Q: The target is SirA, the sporulation inhibitor of replication protein from Bacillaceae.

Target sequence: MRKYDIYLIEDEFALHYFQKEHLMYRLFAEYKTSGVDRDRYVKKQIEYITKKIPILQLRWMLEKRLGKDPNWTALSDKEYKYEKENSKARLELAGDFIFMEAEGTVEAETVFFEVLRKLNPCFLAMNYADHVYGWLNPVKQRKFCIK

Starting binder: SRRELRRELKKLLDIFEDVVEDEDFEEKMGELEEEARRLKEEIREAMEIIRSIGDDVEELEKAIRKGRKIVRKLIYLMSNRLSRISRRG

Folding the sequences together gives this model.
């Protein structure tokens, strides 16, 4: 089971941390594992550098790109599945970030990543269990920075 | 808009107040204690500016840019304080 937390990063911070994403990952990993209330500024910092997920736009793009795909199911307005023989993914929209679970081959989660990278170059995906992280669209994100 | 700019400054001030009020902030940074002390002073200066700032859009935008630069420095400190602890022997 692979689990991803996916955040939309504010443009200025995504620009600044291009090729320095390990610094962002460490901040988010600290927040994920910490239950210490005295470090409220970590939570406020994360809230400051992230954007709300554009849920209506994302739902429109999911329906547009996957609505006729028999492997895709909308379980609710905030929960979606993509299932093939040896690959499953479930996407959950939480407003502040996107949660995704995946099993088997990477085909199913890649379908969702393709939609997200088309929507915005500043999505940062993080798998804390495996210590894997990165921008969903590093090429487009880089061009955004050069601007 | 002026309203959005003031809302942004309020968010920055909330973060900065929590950092300044944390008496253990510098100690928590370990090897980066001196950098943390300097950043805390930079934060106090920024807070003075934000608290006394008027409604001039250009001044508000300038204060926001200064505040965002400080947030980037905070991320650097917070992210790197654990580097010596994360090494396994």
């Amino acid at each position: 089971m692979r689990k991803y937390d996916i955040y939309l990063i504010e443009d200025e911070f995504a620009l600044h941390y291009f090729q320095k994403e390990h610094l962002m990952y460490r901040l988010f990993a600290e927040y994920k594992t910490s239950g210490v209330d005295r470090d409220r500024y970590v939570k406020k910092q994360i809230e400051y550098i992230t954007k709300k997920i554009p849920i209506l736009q994302l739902r429109w793009m999911l329906e547009k790109r996957l609505g006729k795909d028999p492997n895709w199911t909308a379980l609710s307005d905030k929960e979606y599945k993509y299932e093939k023989e040896n690959s499953k993914a479930r996407l959950e929209l939480a407003g502040d970030f996107i949660f995704m679970e995946a099993e088997g081959t990477v085909e199913a989660e890649t379908v969702f990543f393709e939609v997200l990278r088309k929507l915005n170059p500043c999505f940062l995906a993080m798998n804390y269990a495996d210590h894997v992280y990165g921008w969903l669209n590093p090429v487009k994100q880089r061009k955004f920075c050069i601007k | 808009s002026r309203r959005e700019l003031r809302r942004e400054l309020k968010k920055l001030l909330d973060i900065f107040e929590d950092v300044v009020e944390d008496e253990d902030f510098e100690e928590k940074m370990g090897e980066l204690e001196e950098e943390a002390r300097r950043l805390k002073e930079e934060i106090r200066e920024a807070m003075e500016i934000i608290r006394s700032i008027g409604d001039d859009v250009e001044e508000l935008e300038k204060a926001i840019r200064k505040g965002r630069k400080i947030v980037r420095k905070l991320i650097y400190l917070m992210s790197n304080r654990l580097s010596r602890i994360s090494r396994r022997g």

A: All structures and outcomes here come from computer prediction, and none is an experimental measurement.

Q: The first candidate edits the binder with R81K. R81, on helix 4, forms a salt bridge with the target's E30. What happens?

A: Computed binding goes down. K81 makes no bridge to E30 and sits near the target's R38, another positive charge. Keeping the charge is apparently not enough, perhaps because lysine lacks arginine's reach and broad hydrogen-bonding tip. The starting design remains the parent.

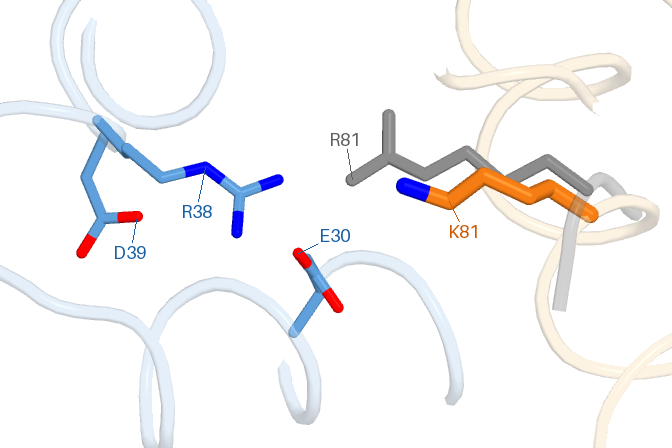
R81K is shown with target E30, R38 and D39, with the old side chain gray, the new one orange and target residues blue. Only one of the repeated predictions is pictured each time, with dashes for its possible hydrogen bonds; the text goes by what most predictions agree on, which may be fewer bonds.

Q: What about R81N, at that same partner of target E30?

A: It is predicted to bind worse. N81 finds no lasting contact, and the binder's D18 also loses its salt bridge to target R40. Short, neutral asparagine probably cannot span the gap to E30.

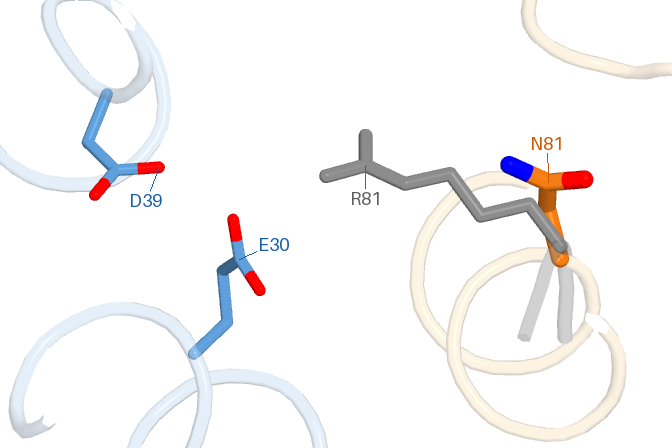
R81N is shown with target E30 and D39.

Q: Next is R38E/K66E/R81Y. The binder's R38 and K66, on helices 3 and 4, have no regular target partners, while R81 pairs with E30.

A: Computed binding falls. None of the new residues holds a target contact, and binder K28 loses its bridge to target D39. Losing the E30 pairing is a plausible cause, though the charge reversals could also contribute.

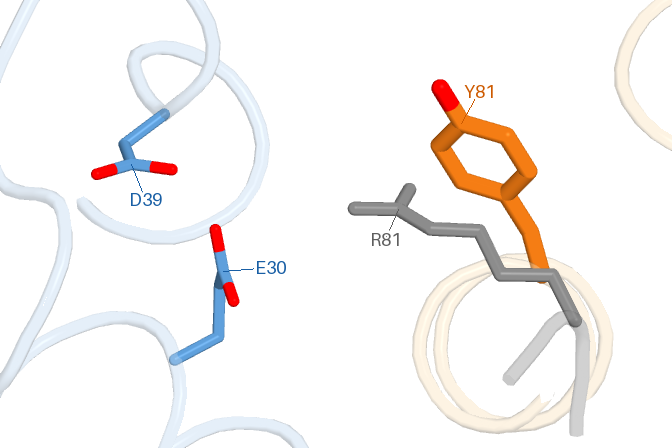
R81Y is shown with target E30 and D39.

Q: How does M78F fare? M78, on helix 4, rests against the target's Y41.

A: The prediction is for much worse binding. F78 still meets Y41 and also reaches target V42, so the contacts alone do not explain the drop. A rigid ring may fit poorly where flexible methionine can adapt.

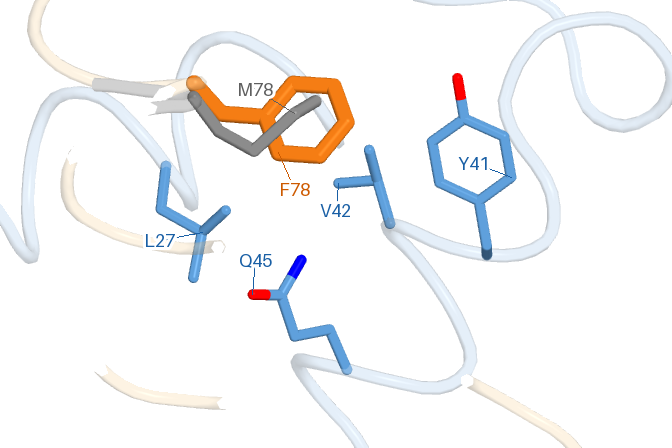
M78F is shown with target L27, Y41, V42 and Q45.

Q: Take E8K/L12P/Y76T. On helix 1, E8 hydrogen-bonds to target Y48, and both E8 and L12 lie against it. Y76, on helix 4, grazes target Y17 and L23.

A: Computed binding drops sharply, and the binder cannot be placed reliably on the target. Proline tends to break helices and lysine cannot accept glutamate's hydrogen bond, so either might disturb the Y48 site. The edits' effects cannot be separated.

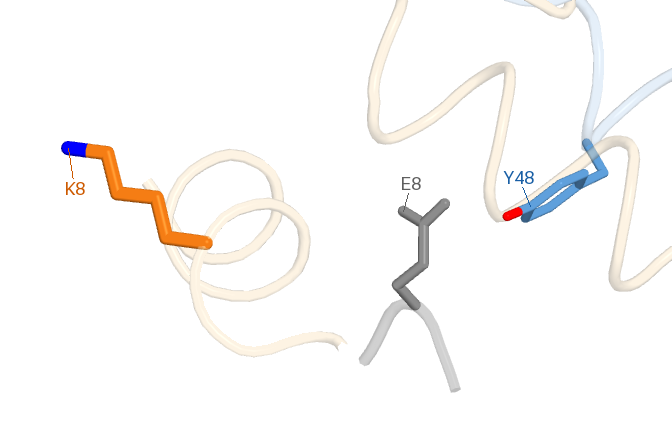
E8K is shown with target Y48, with the variant overlaid on the earlier design's pose.

Q: And F25N? F25, on helix 2, only brushes the target's Y41.

A: This candidate is predicted to bind far worse. N25 brushes Y41 too, while binder K28 loses its bridge to target D39. The direct contact explains little. The phenylalanine may support the binder's own fold, a job for which small, polar asparagine is poorly suited.

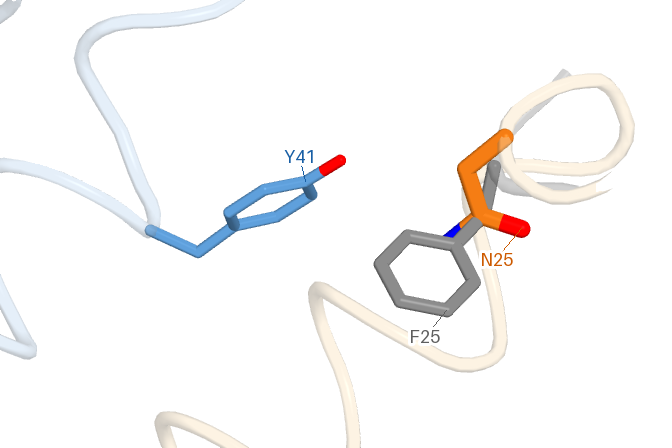
F25N is shown with target Y41.

Q: D18R reverses a charge on helix 1. D18 forms salt bridges with target R40 and K44 and touches Y41. What is the result?

A: Computed binding stays about level, and the parent is kept. R18 lies along R40 and K44 despite their like charges, and the K28 bridge to target D39 disappears. These salt bridges may contribute little overall, as is common where water competes for charged groups.

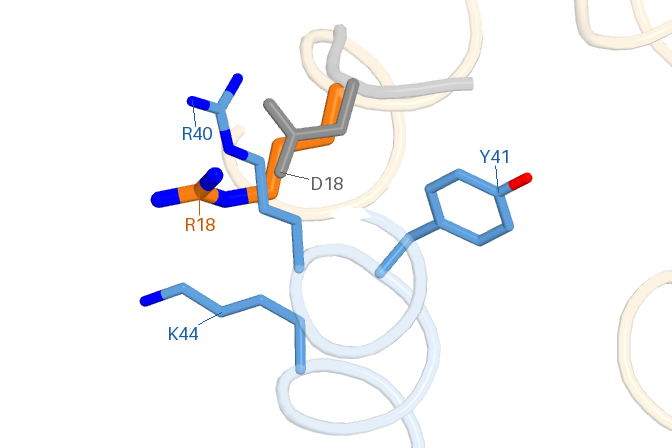
D18R is shown with target R40, Y41 and K44.

Q: What does E8A do? E8 lies against target Y48 and hydrogen-bonds to it.

A: It brings a large fall in computed binding. A8 hardly reaches Y48, and the hydrogen bond is gone. Since this edit comes alone, it suggests that glutamate's length and accepting oxygens matter beside this tyrosine.

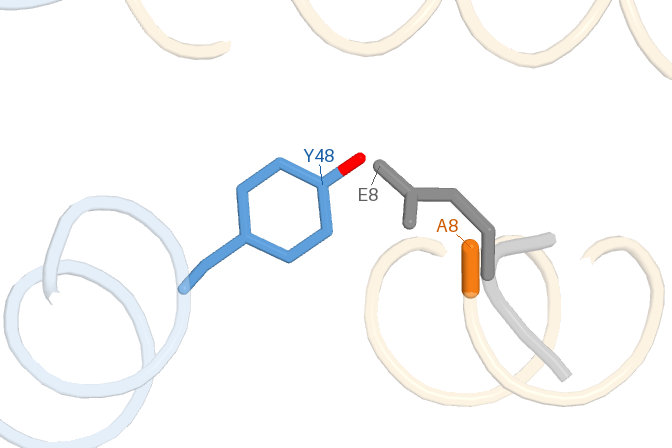
E8A is shown with target Y48.

Q: Now L12K/L74Q/S79M. L12 touches target Y48. On helix 4, L74 touches Q45, while S79 contacts L23 and R26 and hydrogen-bonds to the L23 backbone.

A: Predicted binding is much worse, with no dependable placement of the binder. Both leucines become polar and a small residue becomes large. Lost hydrophobic contact or crowding could be responsible, but no single edit can be blamed.

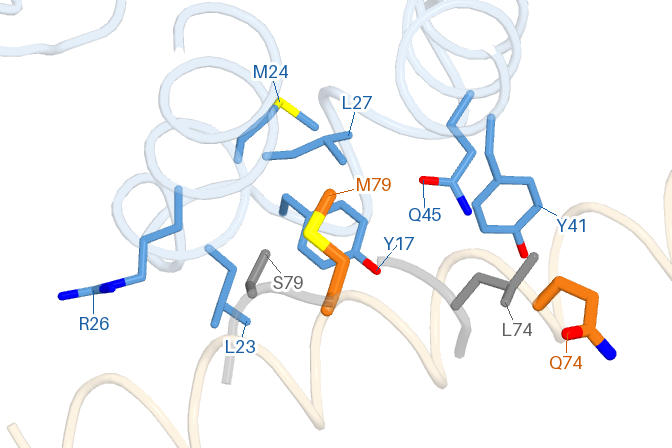
S79M and L74Q are shown with target Y17, L23, M24, R26, L27, Y41 and Q45.

Q: S79G removes that serine side chain, which sits against target L23 and R26 and bonds to the L23 backbone. How does it go?

A: Computed binding goes up, and this candidate becomes the parent. G79 makes a backbone hydrogen bond with R26, and binder I75 gains contact with L23. Glycine usually costs some helix stability, but here it may let helix 4 settle closer to the target.

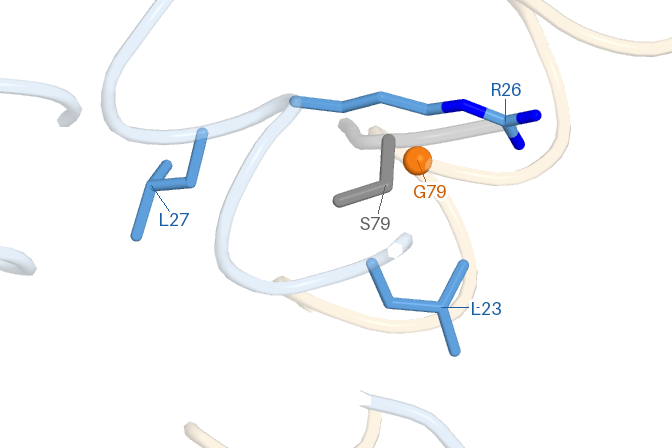
S79G is shown with target L23, R26 and L27.

Q: Consider E8M/D14F/Y76R. E8 bonds to target Y48, D14 on helix 1 skims K44, and Y76 now rests on L23.

A: The candidate is predicted to bind far worse than the parent. F14 gains contact with K44, but M8 scarcely meets Y48, binder V71 loses touch with it, and R76 lands near the target's positive K20. The lost E8 bond echoes E8A, although charge repulsion may add to the damage.

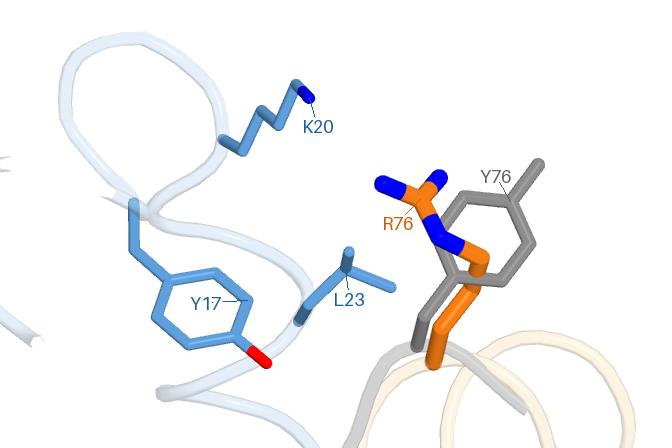
Y76R is shown with target Y17, K20 and L23.

Q: What about R72K? R72, on helix 4, bridges to target E12, leans on F13 and H16, and hydrogen-bonds to H16 and, through backbone, to Y17.

A: It is predicted to bind better and is carried forward. K72 keeps the salt bridge, the Y17 bond and the contacts with F13 and H16. It gives up the H16 bond and lies against E12. Slimmer lysine may fit more easily among these rings, though the contacts offer no clear explanation.

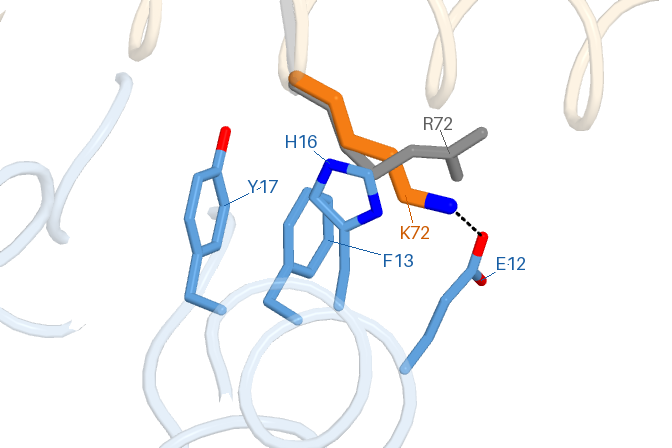
R72K is shown with target E12, F13, H16 and Y17.

Q: Next comes D22Y/K28F/R81W. D22, in a loop, touches and hydrogen-bonds to target Y41. K28, on helix 2, just grazes Y41 in this parent, and R81 pairs with E30.

A: Computed binding goes down steeply. Y22 touches Y41 without the hydrogen bond, F28 meets target R38, and W81 has no stable partner. Binder V19 also loses Y41. The added rings seem a poor exchange for polar pairings, with the lost E30 bridge a recurring suspect.

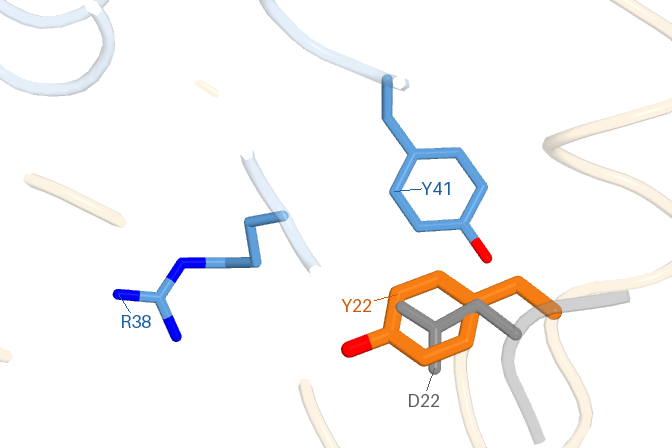
D22Y is shown with target R38 and Y41.

Q: And V71L/M78Q/L82N? V71, on helix 4, contacts target F13 and Y48, M78 contacts Y41, and L82, in a loop, has no consistent partner.

A: Computed binding rises, making this the new parent. L71 keeps F13 and Y48 and adds target Q45, Q78 hydrogen-bonds to Q45, and N82 stays unengaged. Binder I75 gains target M24, while K72 loses its Y17 bond. Fuller hydrophobic filling and a polar partner for Q45 could both help, but the credit belongs to the set.

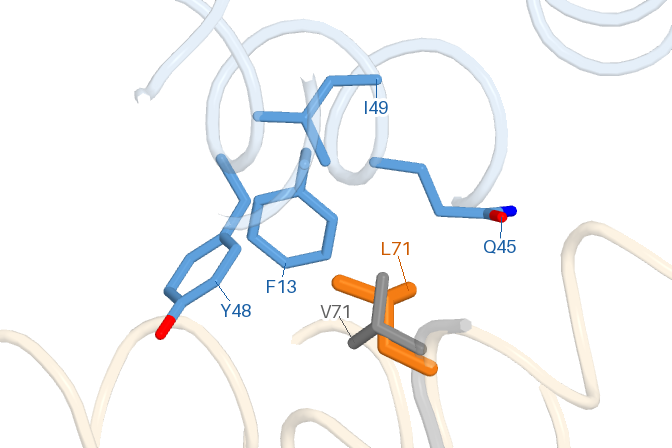
V71L is shown with target F13, Q45, Y48 and I49.

Q: How about L12P/D18T/I75L? L12 touches target Y48, D18 touches Y41 and bridges to K44, and I75, on helix 4, nestles against Y17, M24 and L27.

A: It is predicted to bind much worse, and its position on the target is uncertain. Proline within helix 1 is again a likely culprit, though L12P never appears alone. The result says little about leucine at position 75.

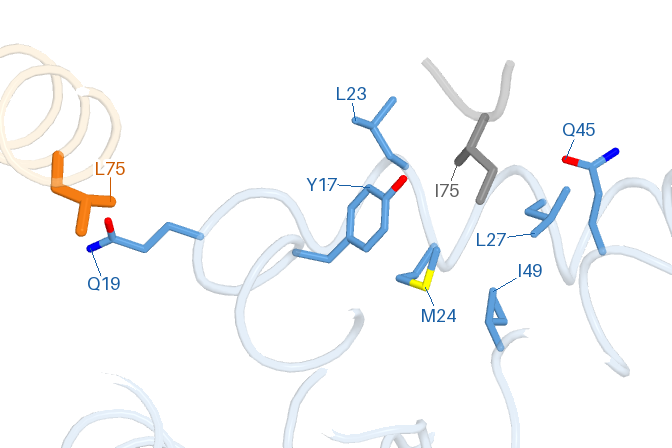
I75L is shown with target Y17, Q19, L23, M24, L27, Q45 and I49, with the variant overlaid on the earlier design's pose.

Q: What follows from K72H? K72 forms a salt bridge with target E12 and lies against F13 and H16.

A: Predicted binding is essentially unchanged, so the parent keeps lysine. H72 loses E12 but retains F13 and H16, and it touches and hydrogen-bonds to target Y17. Those gains may offset the salt bridge, suggesting that a positive charge is optional here.

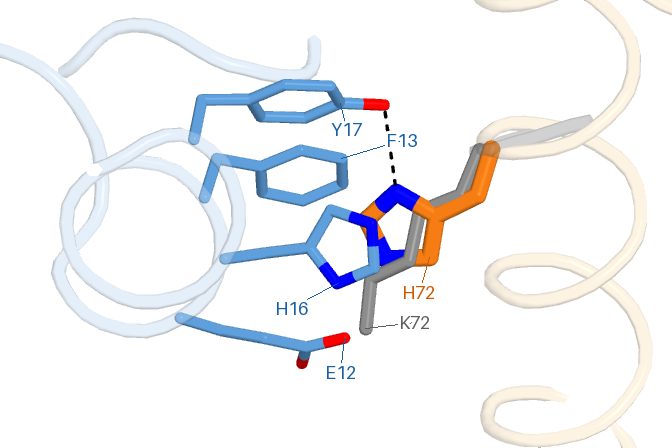
K72H is shown with target E12, F13, H16 and Y17.

Q: Then D22A. D22 touches and hydrogen-bonds to target Y41, and sits near the like-charged D39.

A: Computed binding hardly moves, and the parent stays. A22 makes only glancing contact with Y41, while binder F25 now rests against that ring. Relief from the repulsion with D39 may balance the lost hydrogen bond.

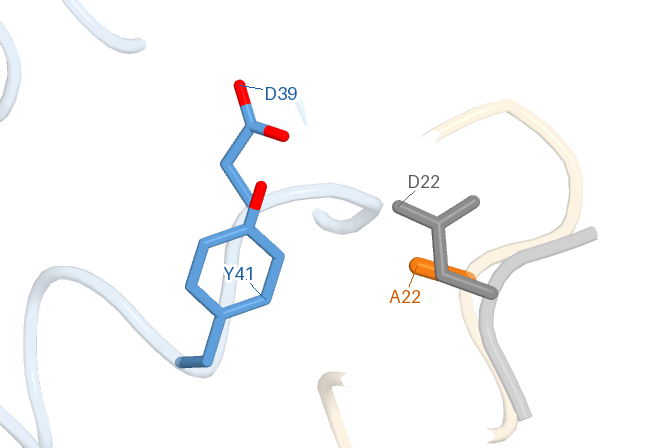
D22A is shown with target D39 and Y41.

Q: What about D18A? D18 touches target Y41 and bridges to K44.

A: It is predicted to bind about as well as the parent, which is retained. A18 touches target R40 and Y41 without a salt bridge, and binder F25 and Q78 gain contact with Y41. Together with D18R, this suggests that the acid is dispensable.

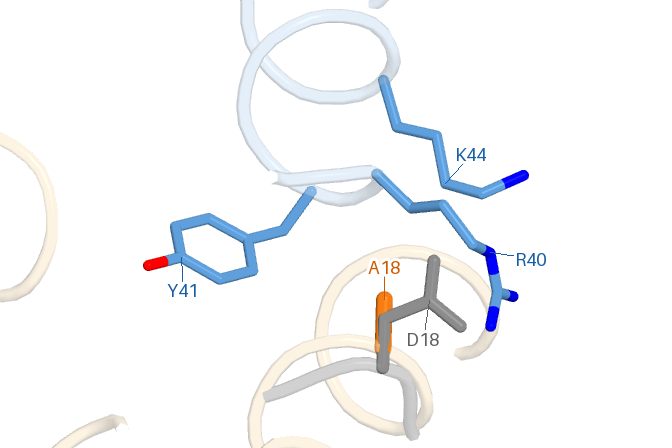
D18A is shown with target R40, Y41 and K44.

Q: Which design comes out best overall?

A: The current parent, carrying V71L/R72K/M78Q/S79G/L82N, is predicted to bind far better than the start, with a confidently modelled interface.

Its sequence: SRRELRRELKKLLDIFEDVVEDEDFEEKMGELEEEARRLKEEIREAMEIIRSIGDDVEELEKAIRKGRKILKKLIYLQGNRNSRISRRG

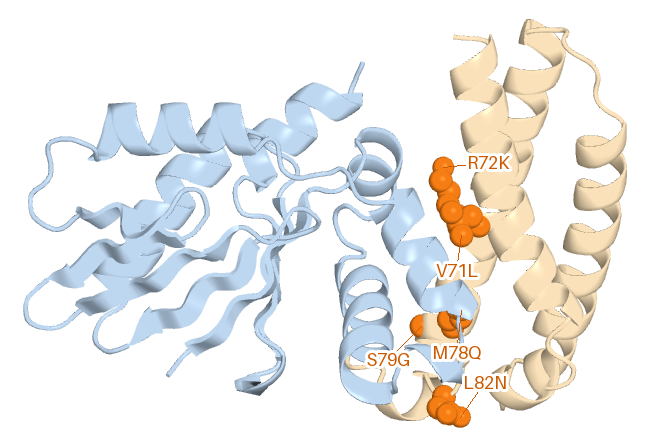
The final complex has the target in pale blue, the binder in pale orange and side chains that differ from the start as orange spheres.

Q: What does this target want from a binder?

A: The predictions favor an interface carried by helices 1 and 4. Target Y48 is surrounded by binder E8, K11, L12, I15, R68 and L71, with the clearest evidence for hydrogen-bonding glutamate at position 8. Aliphatic side chains suit position 71, against target F13 and Y48, and position 75, against Y17, M24 and L27, although neither is tested alone.

Further along the binder, the predictions favor glycine at 79 beside target R26 and arginine at 81 for target E30. Lysine or histidine suits position 72, near target F13 and H16. Glutamine at 78 offers target Q45 a hydrogen bond, but its benefit is seen only with accompanying edits. The acids at 18 and 22 appear replaceable.

The predictions argue against removing E8 or R81, placing phenylalanine at 78, or swapping F25 for asparagine despite its modest target contact. Proline in helix 1 also looks best avoided, on evidence from combined edits.